# Reading side-chain changes in a minibinder for DNA polymerase III subunit chi

The target is DNA polymerase III subunit chi from an unclassified Oleiphilus.

Target sequence: MHKQTDIYISKGNAFSDLASIACRIAEKAIAANQTILFVCESDIDAKSLDELLWSYRESSFLPHQQSVSPSPSYPIAIASSQGANDPSFKATDTNICVYLGPTKLAEEPQMKRRMFIVRNDQKQLESARALFKQLKSNGEDINTHDLRR

Starting binder sequence: MVEEVKAKLNEVANRMLALLKKEMPDFMVSDLDDPGIKLSPKPQAIKDERLALLAELKAAKAEEAKRKKKKNQ

In silico complex, binder last:
């Protein structure tokens, strides 16, 4: 049941700081032919990431849509945890799952790599510490990356 | 209308990725923005198509925003 988990602490405390990191991860996933699911804390955040992926770079060719599962034509999927509380929510398997925030879905899809990107915000950092302790107590391998440095 | 433009943008993105994988395997996606690199006609045409679709998306969103007047009566 152990997955590779990385926790990134962003330099900034705004969603745009997290979204910029997410766009870079999406580019790397596309280059590696990996499917990726982004899970945002709110529908507003999911829409913001969707918009940024269109304009992140002049020549960013990142096929994506707001969905609970990636597909061959849409290898980048964006969902929100608000939608995940919908009884009809069904996330399907993905290579990479990236949470924009320190809270995972209650029922996670199968994945090879799990990433959390958290804001440089006191409340977010406290939630990230609690998440780290929870995952470590479950025996999971966790790497942390402090981008504030 | 917005969704139709997004579908076209995604189709263009998949076309570029397929081109790079099959015909230009050593070419990085990041090189597409490098001003020191002159693209050959085929990937340049796809890049130009994307730019036109981005302009269409902006226009479609502006039209959609007008139609989505607040339903707060």
């Amino acid at each position: 049941m152990h997955k590779q988990t990385d926790i990134y602490i962003s330099k900034g405390n705004a969603f745009s700081d997290l979204a910029s990191i997410a766009c870079r991860i999406a580019e790397k996933a596309i280059a590696a032919n990996q499917t990726i699911l982004f899970v945002c804390e709110s529908d507003i955040d999911a829409k913001s990431l969707d918009e940024l992926l269109w304009s992140y770079r002049e020549s960013s060719f990142l096929p994506h849509q707001q969905s609970v599962s990636p597909s061959p034509s849409y290898p980048i999927a964006i969902a929100s945890s608000q939608g995940a509380n919908d009884p009809s929510f069904k996330a399907t398997d993905t290579n990479i799952c990236v949470y924009l925030g320190p809270t995972k879905l209650a029922e996670e899809p199968q994945m090879k790599r799990r990433m959390f990107i958290v804001r440089n915000d006191q409340k977010q950092l406290e939630s990230a510490r609690a998440l780290f302790k929870q995952l470590k107590s479950n025996g999971e391998d966790i790497n942390t990356h402090d981008l504030r440095r | 209308m917005v969704e139709e433009v997004k579908a076209k943008l995604n189709e263009v993105a998949n076309r570029m990725l397929a081109l790079l994988k099959k015909e230009m395997p050593d070419f990085m996606v990041s090189d597409l923005d490098d001003p020191g690199i002159k693209l050959s006609p085929k990937p340049q045409a796809i890049k130009d198509e994307r730019l036109a679709l981005l302009a269409e998306l902006k226009a479609a969103k502006a039209e959609e925003a007008k139609r989505k007047k607040k339903k707060n009566q």

Every structure here is computed, and every judgment about binding comes from those models, not from measurement.

## 1. Position 9

Binder L9, in the first helix, rests against target W54. What follows from changing L to Q at position 9?

The mutant comes out behind in the prediction, and its placement on the target becomes uncertain. A polar amide is probably a poorer partner than leucine for the tryptophan ring.

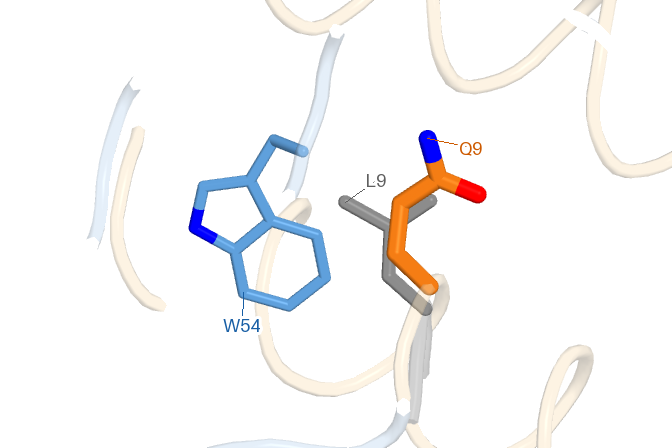
L to Q at position 9 beside target W54, with the old side chain gray, the new one orange and the target blue. The close-ups each come from a single predicted structure, whose polar contacts are dashed; the text goes by what most predictions agree on, which may be fewer bonds.

## 2. Position 13

Binder A13, one turn along, sits against target F61 and P63. How does A to R at position 13 fare?

It is predicted to be very damaging, and no reliable binding arrangement emerges. Long, charged arginine probably cannot fit the nonpolar space that holds alanine's methyl group.

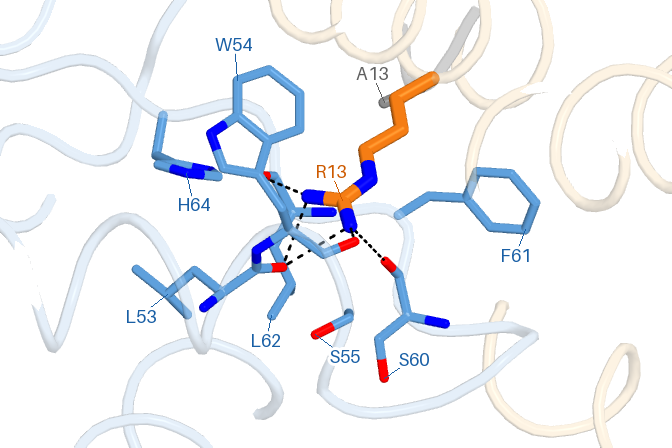
A to R at position 13, with target residues including W54, F61, L62 and H64.

## 3. Position 33

In the second helix, binder D33 forms a salt bridge with target R57 and hydrogen bonds with target S59, but lies near the like-charged target E58. What does D to K at position 33 do?

The result is a large predicted loss, with no dependable pose. Reversing the charge likely turns attraction to R57 into repulsion, outweighing any relief near E58.

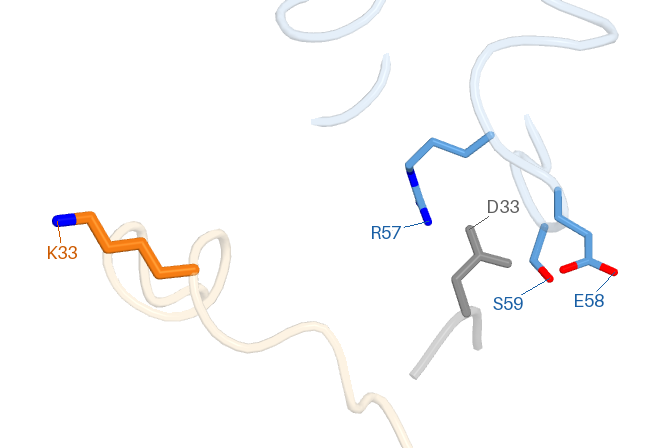
D to K at position 33, laid onto the earlier design's pose, with target R57, E58 and S59.

## 4. Position 47

Binder K47, in the third helix, only grazes target S59 and F61. What is the effect of K to A at position 47?

The change is predicted to be harmful, and the binder's position is left in doubt. Such light contacts explain little, though lysine's long stem may give some cover that alanine cannot.

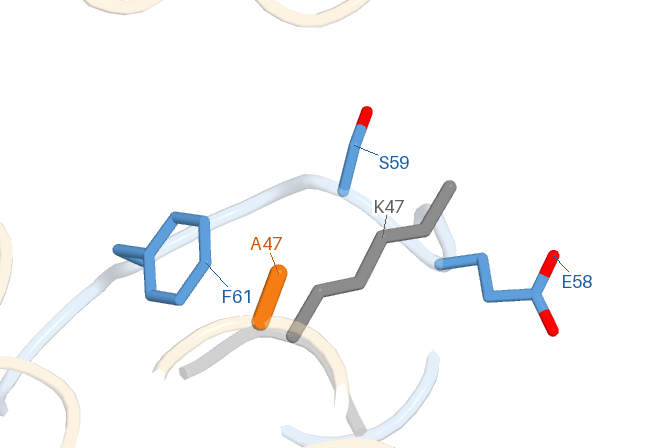
K to A at position 47, near target E58, S59 and F61.

## 5. Positions 17 and 30

Binder L17 lies against target I30 and P63, while binder S30 brushes target R57. How do L to F at position 17 and S to N at position 30 fare together?

The mutant comes out far behind in the prediction and has no trustworthy placement. The phenylalanine ring may crowd its site, but neither change is tested alone.

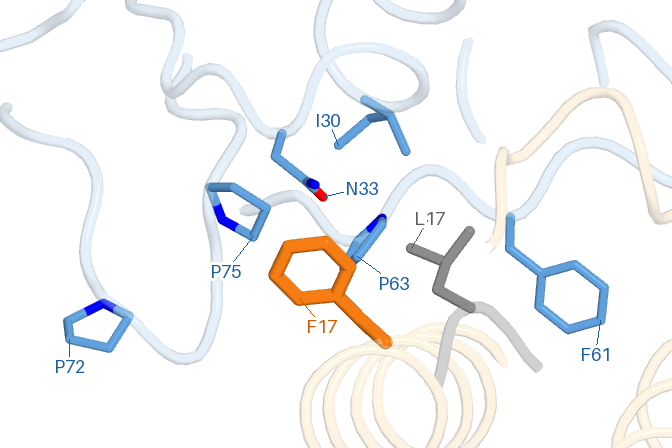
L to F at position 17, with target residues including I30, N33, F61 and P63.

## 6. Position 51

Binder L51, in the third helix, leans on target E58. What happens with L to I at position 51?

The change is predicted to be harmless but brings no gain, so the working design stays as it is. Isoleucine keeps the E58 contact, probably because it matches leucine in size and nonpolar character.

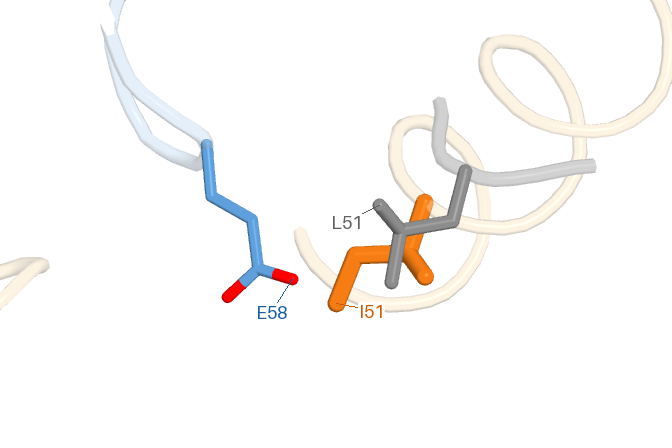
L to I at position 51, beside target E58.

## 7. Position 47

Binder K47 still makes only glancing contact with target S59 and F61. How does K to Y at position 47 compare?

This mutant comes out ahead in the prediction and becomes the working design. Tyrosine settles against both residues, and its ring plausibly covers surface that lysine and alanine leave open. Binder R50 and L54 also gain contact with target E58, and binder L54 with target S55. The costs are binder K6's salt bridge to target D50 and hydrogen bonds from binder L32 and D33 to target S59.

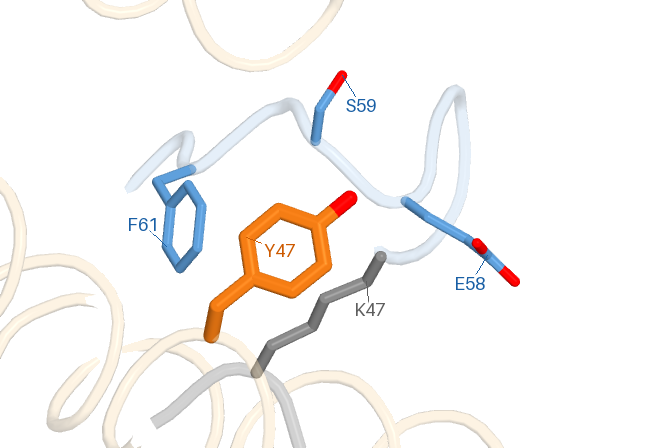
K to Y at position 47, with target E58, S59 and F61.

## 8. Position 54

Binder L54, in the third helix, now touches target S55 and E58. What comes of L to M at position 54?

It is predicted to diminish binding sharply. Methionine touches target W54 and S55 but leaves E58. Binder K6 regains target D50 while losing target W54, and binder L32 loses target F61. The longer, more flexible side chain may unsettle the neighboring packing.

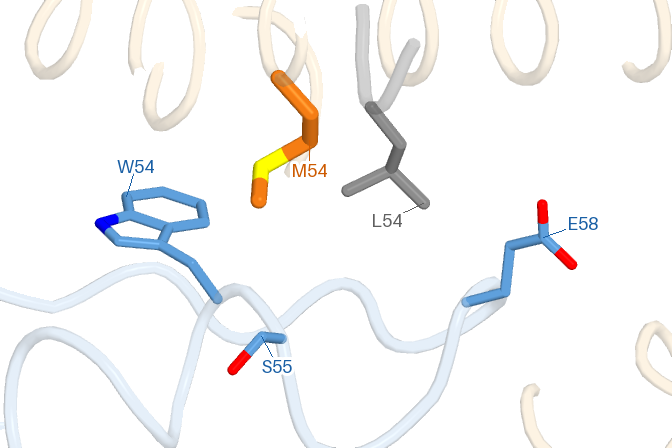
L to M at position 54, with target W54, S55 and E58.

## 9. Position 6

Binder K6, in the first helix, pairs with target E51 and lies along target W54. What does K to L at position 6 bring?

It brings a predicted loss. Leucine keeps the tryptophan contact but cannot form the salt bridge, which suggests that the positive charge matters here.

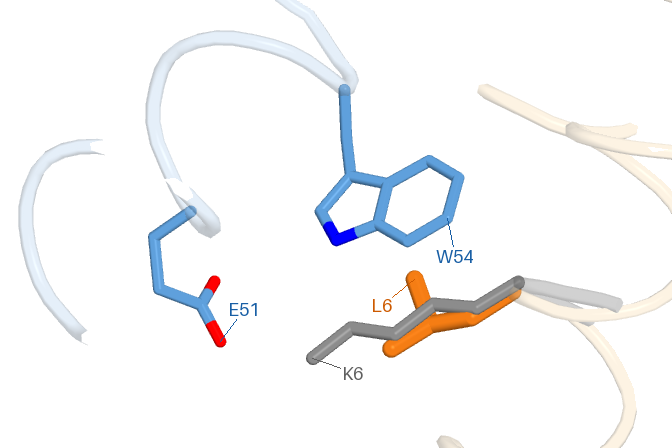
K to L at position 6, with target E51 and W54.

## 10. Position 51

Binder L51 rests on the acidic target E58. How does L to R at position 51 turn out?

The change is predicted to be very harmful, leaving no convincing pose. Although a salt bridge looks possible, the site seems to prefer a compact nonpolar side chain such as leucine or isoleucine.

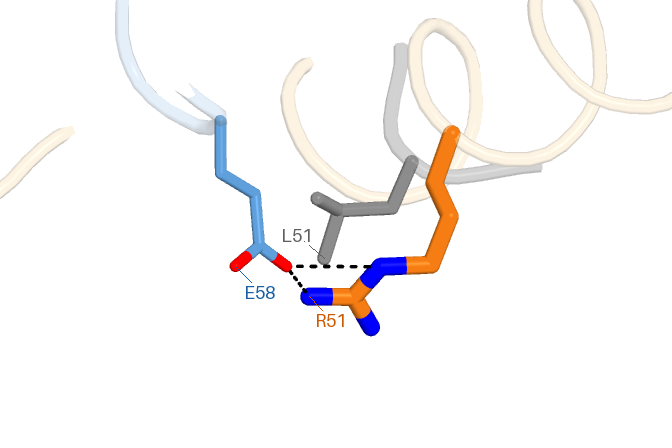
L to R at position 51, beside target E58.

## 11. Position 29

Binder V29, in the second helix, just reaches target S59 and F61. What follows from V to L at position 29?

The change is predicted to boost binding and joins Y47 in the working design. Leucine makes firm contact with F61, probably thanks to its longer reach. The gain comes even though binder L32 loses contact with that ring and binder D33 loses a hydrogen bond to target S59.

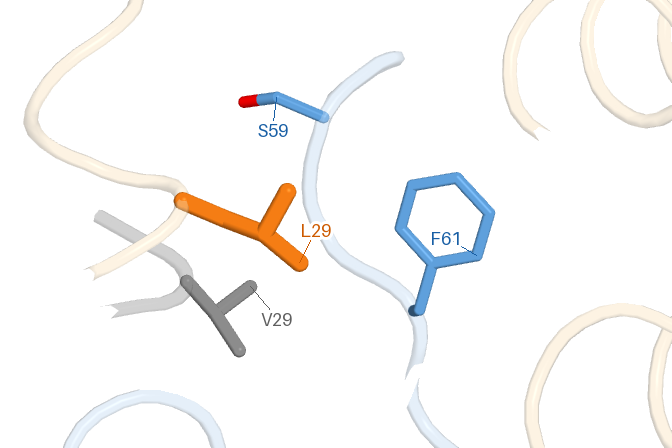
V to L at position 29, with target S59 and F61.

## 12. Positions 26 and 43

Neither binder D26, in a loop, nor binder P43, in the third helix, has a lasting contact with the target. What happens with D to G at position 26 plus P to A at position 43?

The pair is predicted to be advantageous, and both changes enter the working design. Neither new residue engages the target. However, binder M28 now meets target K28, and binder L29 adds target E27 and S60, while binder N14 loosens from target S73 and binder L54 from target E58. A more pliable loop or a more regular helix could be responsible, but the two effects cannot be separated.

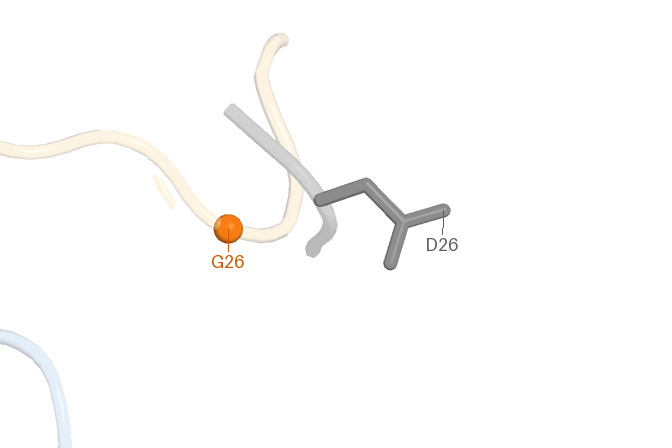
D to G at position 26, with no target residue near enough to draw.

## 13. Position 61

Binder K61, in the third helix, forms a salt bridge with target E51. What is the effect of K to Q at position 61?

The mutant comes out about level in the prediction and is not kept. Glutamine hydrogen-bonds to the same glutamate, so a neutral polar partner appears sufficient.

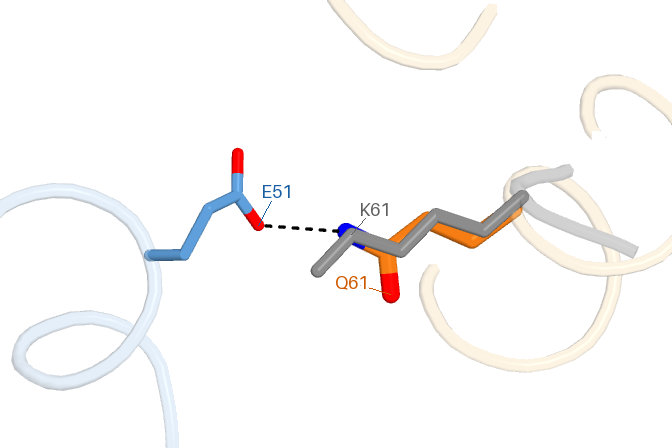
K to Q at position 61, beside target E51.

## 14. Position 6

Binder K6 retains its salt bridge with target E51 and its contact with target W54. How does K to R at position 6 fare?

It is predicted to be tolerated, with no real advantage, and lysine stays. Arginine preserves both interactions. Together with the leucine mutant, this points to a need for a long, positively charged side chain.

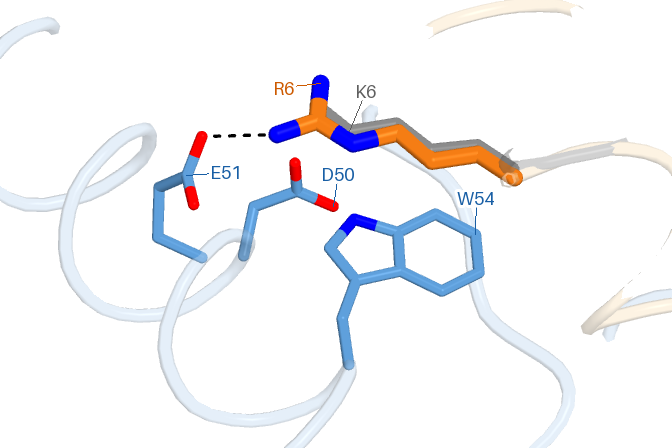
K to R at position 6, with target D50, E51 and W54.

## 15. Position 29

Binder L29 now nestles among target E27, S60, F61 and L62. What does L to I at position 29 do?

It gives a large predicted loss. Isoleucine touches target E27 and I30 but gives up S60, F61 and L62. Binder M28 also loses target K28, and binder R50 loosens from target S60. Like valine, isoleucine branches close to the backbone, a shape that probably fits this site less well than leucine's.

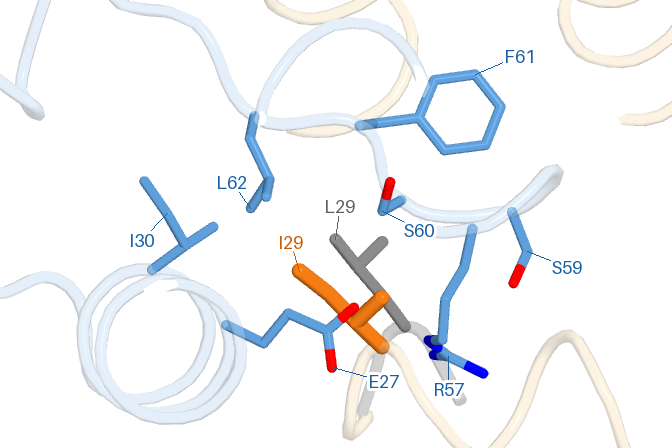
L to I at position 29, with target residues including E27, I30, S60, F61 and L62.

## 16. Positions 14 and 29

Binder N14 touches target P63 and hydrogen-bonds to the backbone of target S73, while binder L29 occupies the site beside target F61. What comes of N to F at position 14 with L to V at position 29?

The mutant falls far behind in the prediction. Phenylalanine lies against target P63, S73 and Y74 but lacks the hydrogen bond, and valine only skims its surroundings. Binder R50 loses a hydrogen bond and packing with target S60. Valine's earlier showing makes it a suspect, but the blame cannot be divided here.

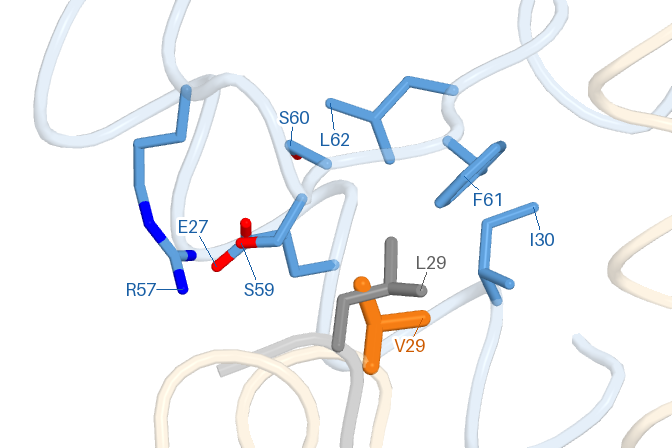
L to V at position 29, with target residues including E27, I30, S59, S60 and F61.

## 17. Position 32

In the working design, binder L32 of the second helix lies against target S59 and F61. How does L to S at position 32 turn out?

The change is predicted to be highly damaging. Serine makes no lasting target contact, binder V12 loses target F61, and binder L29 loses target E27. A few new contacts form nearby, but they apparently cannot replace the nonpolar cover around F61.

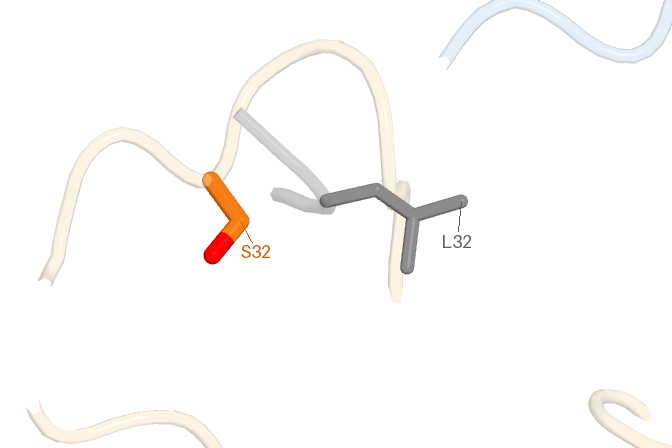
L to S at position 32, with the old binder laid onto the new pose and no target residue near enough to draw.

## 18. Position 51

Binder L51 still sits against target E58. What follows from L to F at position 51?

It is predicted to diminish binding greatly. Phenylalanine keeps the E58 contact, and binder K6 and L57 gain contacts with target D50 and W54, respectively. But binder V12 loses target F61, binder L54 loses target S55, and binder R50 loses a hydrogen bond to target S60. Like arginine, the ring may be too bulky here.

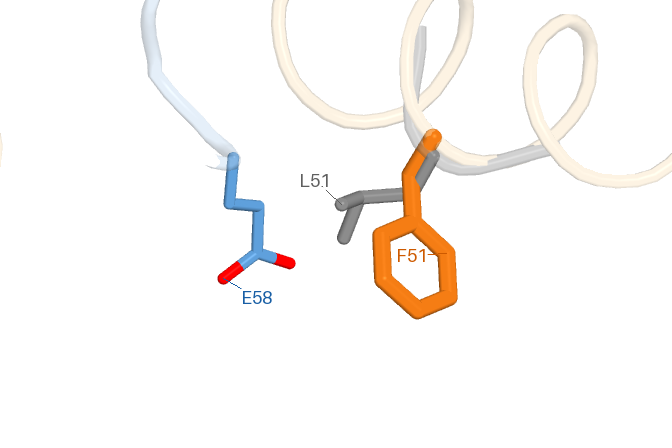
L to F at position 51, beside target E58.

## 19. Position 54

Binder L54 rests on target S55. What is the effect of L to G at position 54?

The change is predicted to be harmful. Glycine makes no steady contact with the target. Binder L57 gains target W54 as binder K6 loses it, and binder L29 and R50 loosen from target S60. Glycine removes packing and may weaken the helix. Since methionine also falls behind, leucine's particular shape seems to matter.

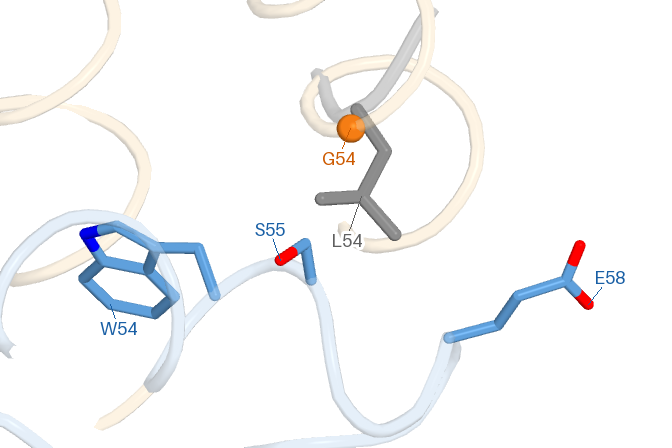
L to G at position 54, with target W54, S55 and E58.

## What this target wants from a binder

The best design is the working design from mutant 12, which comes out far ahead of the start in the prediction. It carries D to G at position 26, V to L at position 29, P to A at position 43 and K to Y at position 47.

Final binder sequence: MVEEVKAKLNEVANRMLALLKKEMPGFMLSDLDDPGIKLSPKAQAIYDERLALLAELKAAKAEEAKRKKKKNQ

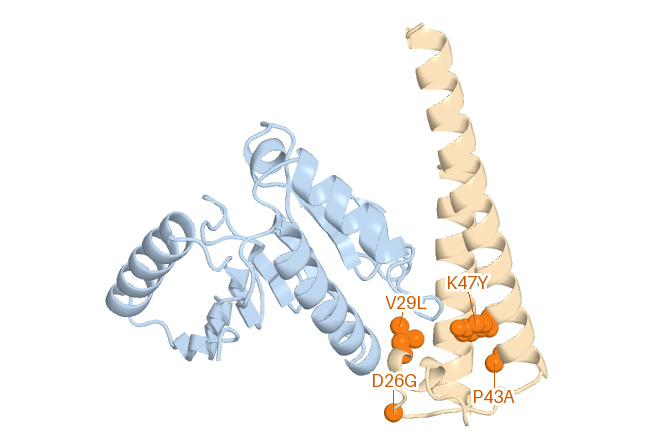
The final complex, with the target pale blue, the binder pale orange and the side chains that differ from the start as orange spheres.

The predictions favor close, largely nonpolar packing around target F61 and P63. Binder A13 supplies a small side chain, L29 and L32 supply leucines, and Y47 adds an aromatic ring, with V12, M16 and L17 completing the patch. Binder L9 covers target W54. On the binder's third helix, the models prefer leucine or isoleucine at position 51 and leucine at position 54.

Among the binder's polar residues, the predictions favor lysine or arginine at position 6 and either lysine or glutamine at position 61, both facing target E51, along with aspartate at position 33 facing target R57. Binder N10, N14 and R50 hydrogen-bond to the target's backbone, though none is tested alone. Away from the interface, binder G26 and A43 are favored as a pair.

The binder changes that the predictions discourage are polar replacements at positions 9 and 32, excess bulk at 13 and 51, and branching near the backbone at 29. They also count against removing the charge at 6, reversing it at 33, trimming 47 to alanine, or placing glycine or methionine at 54.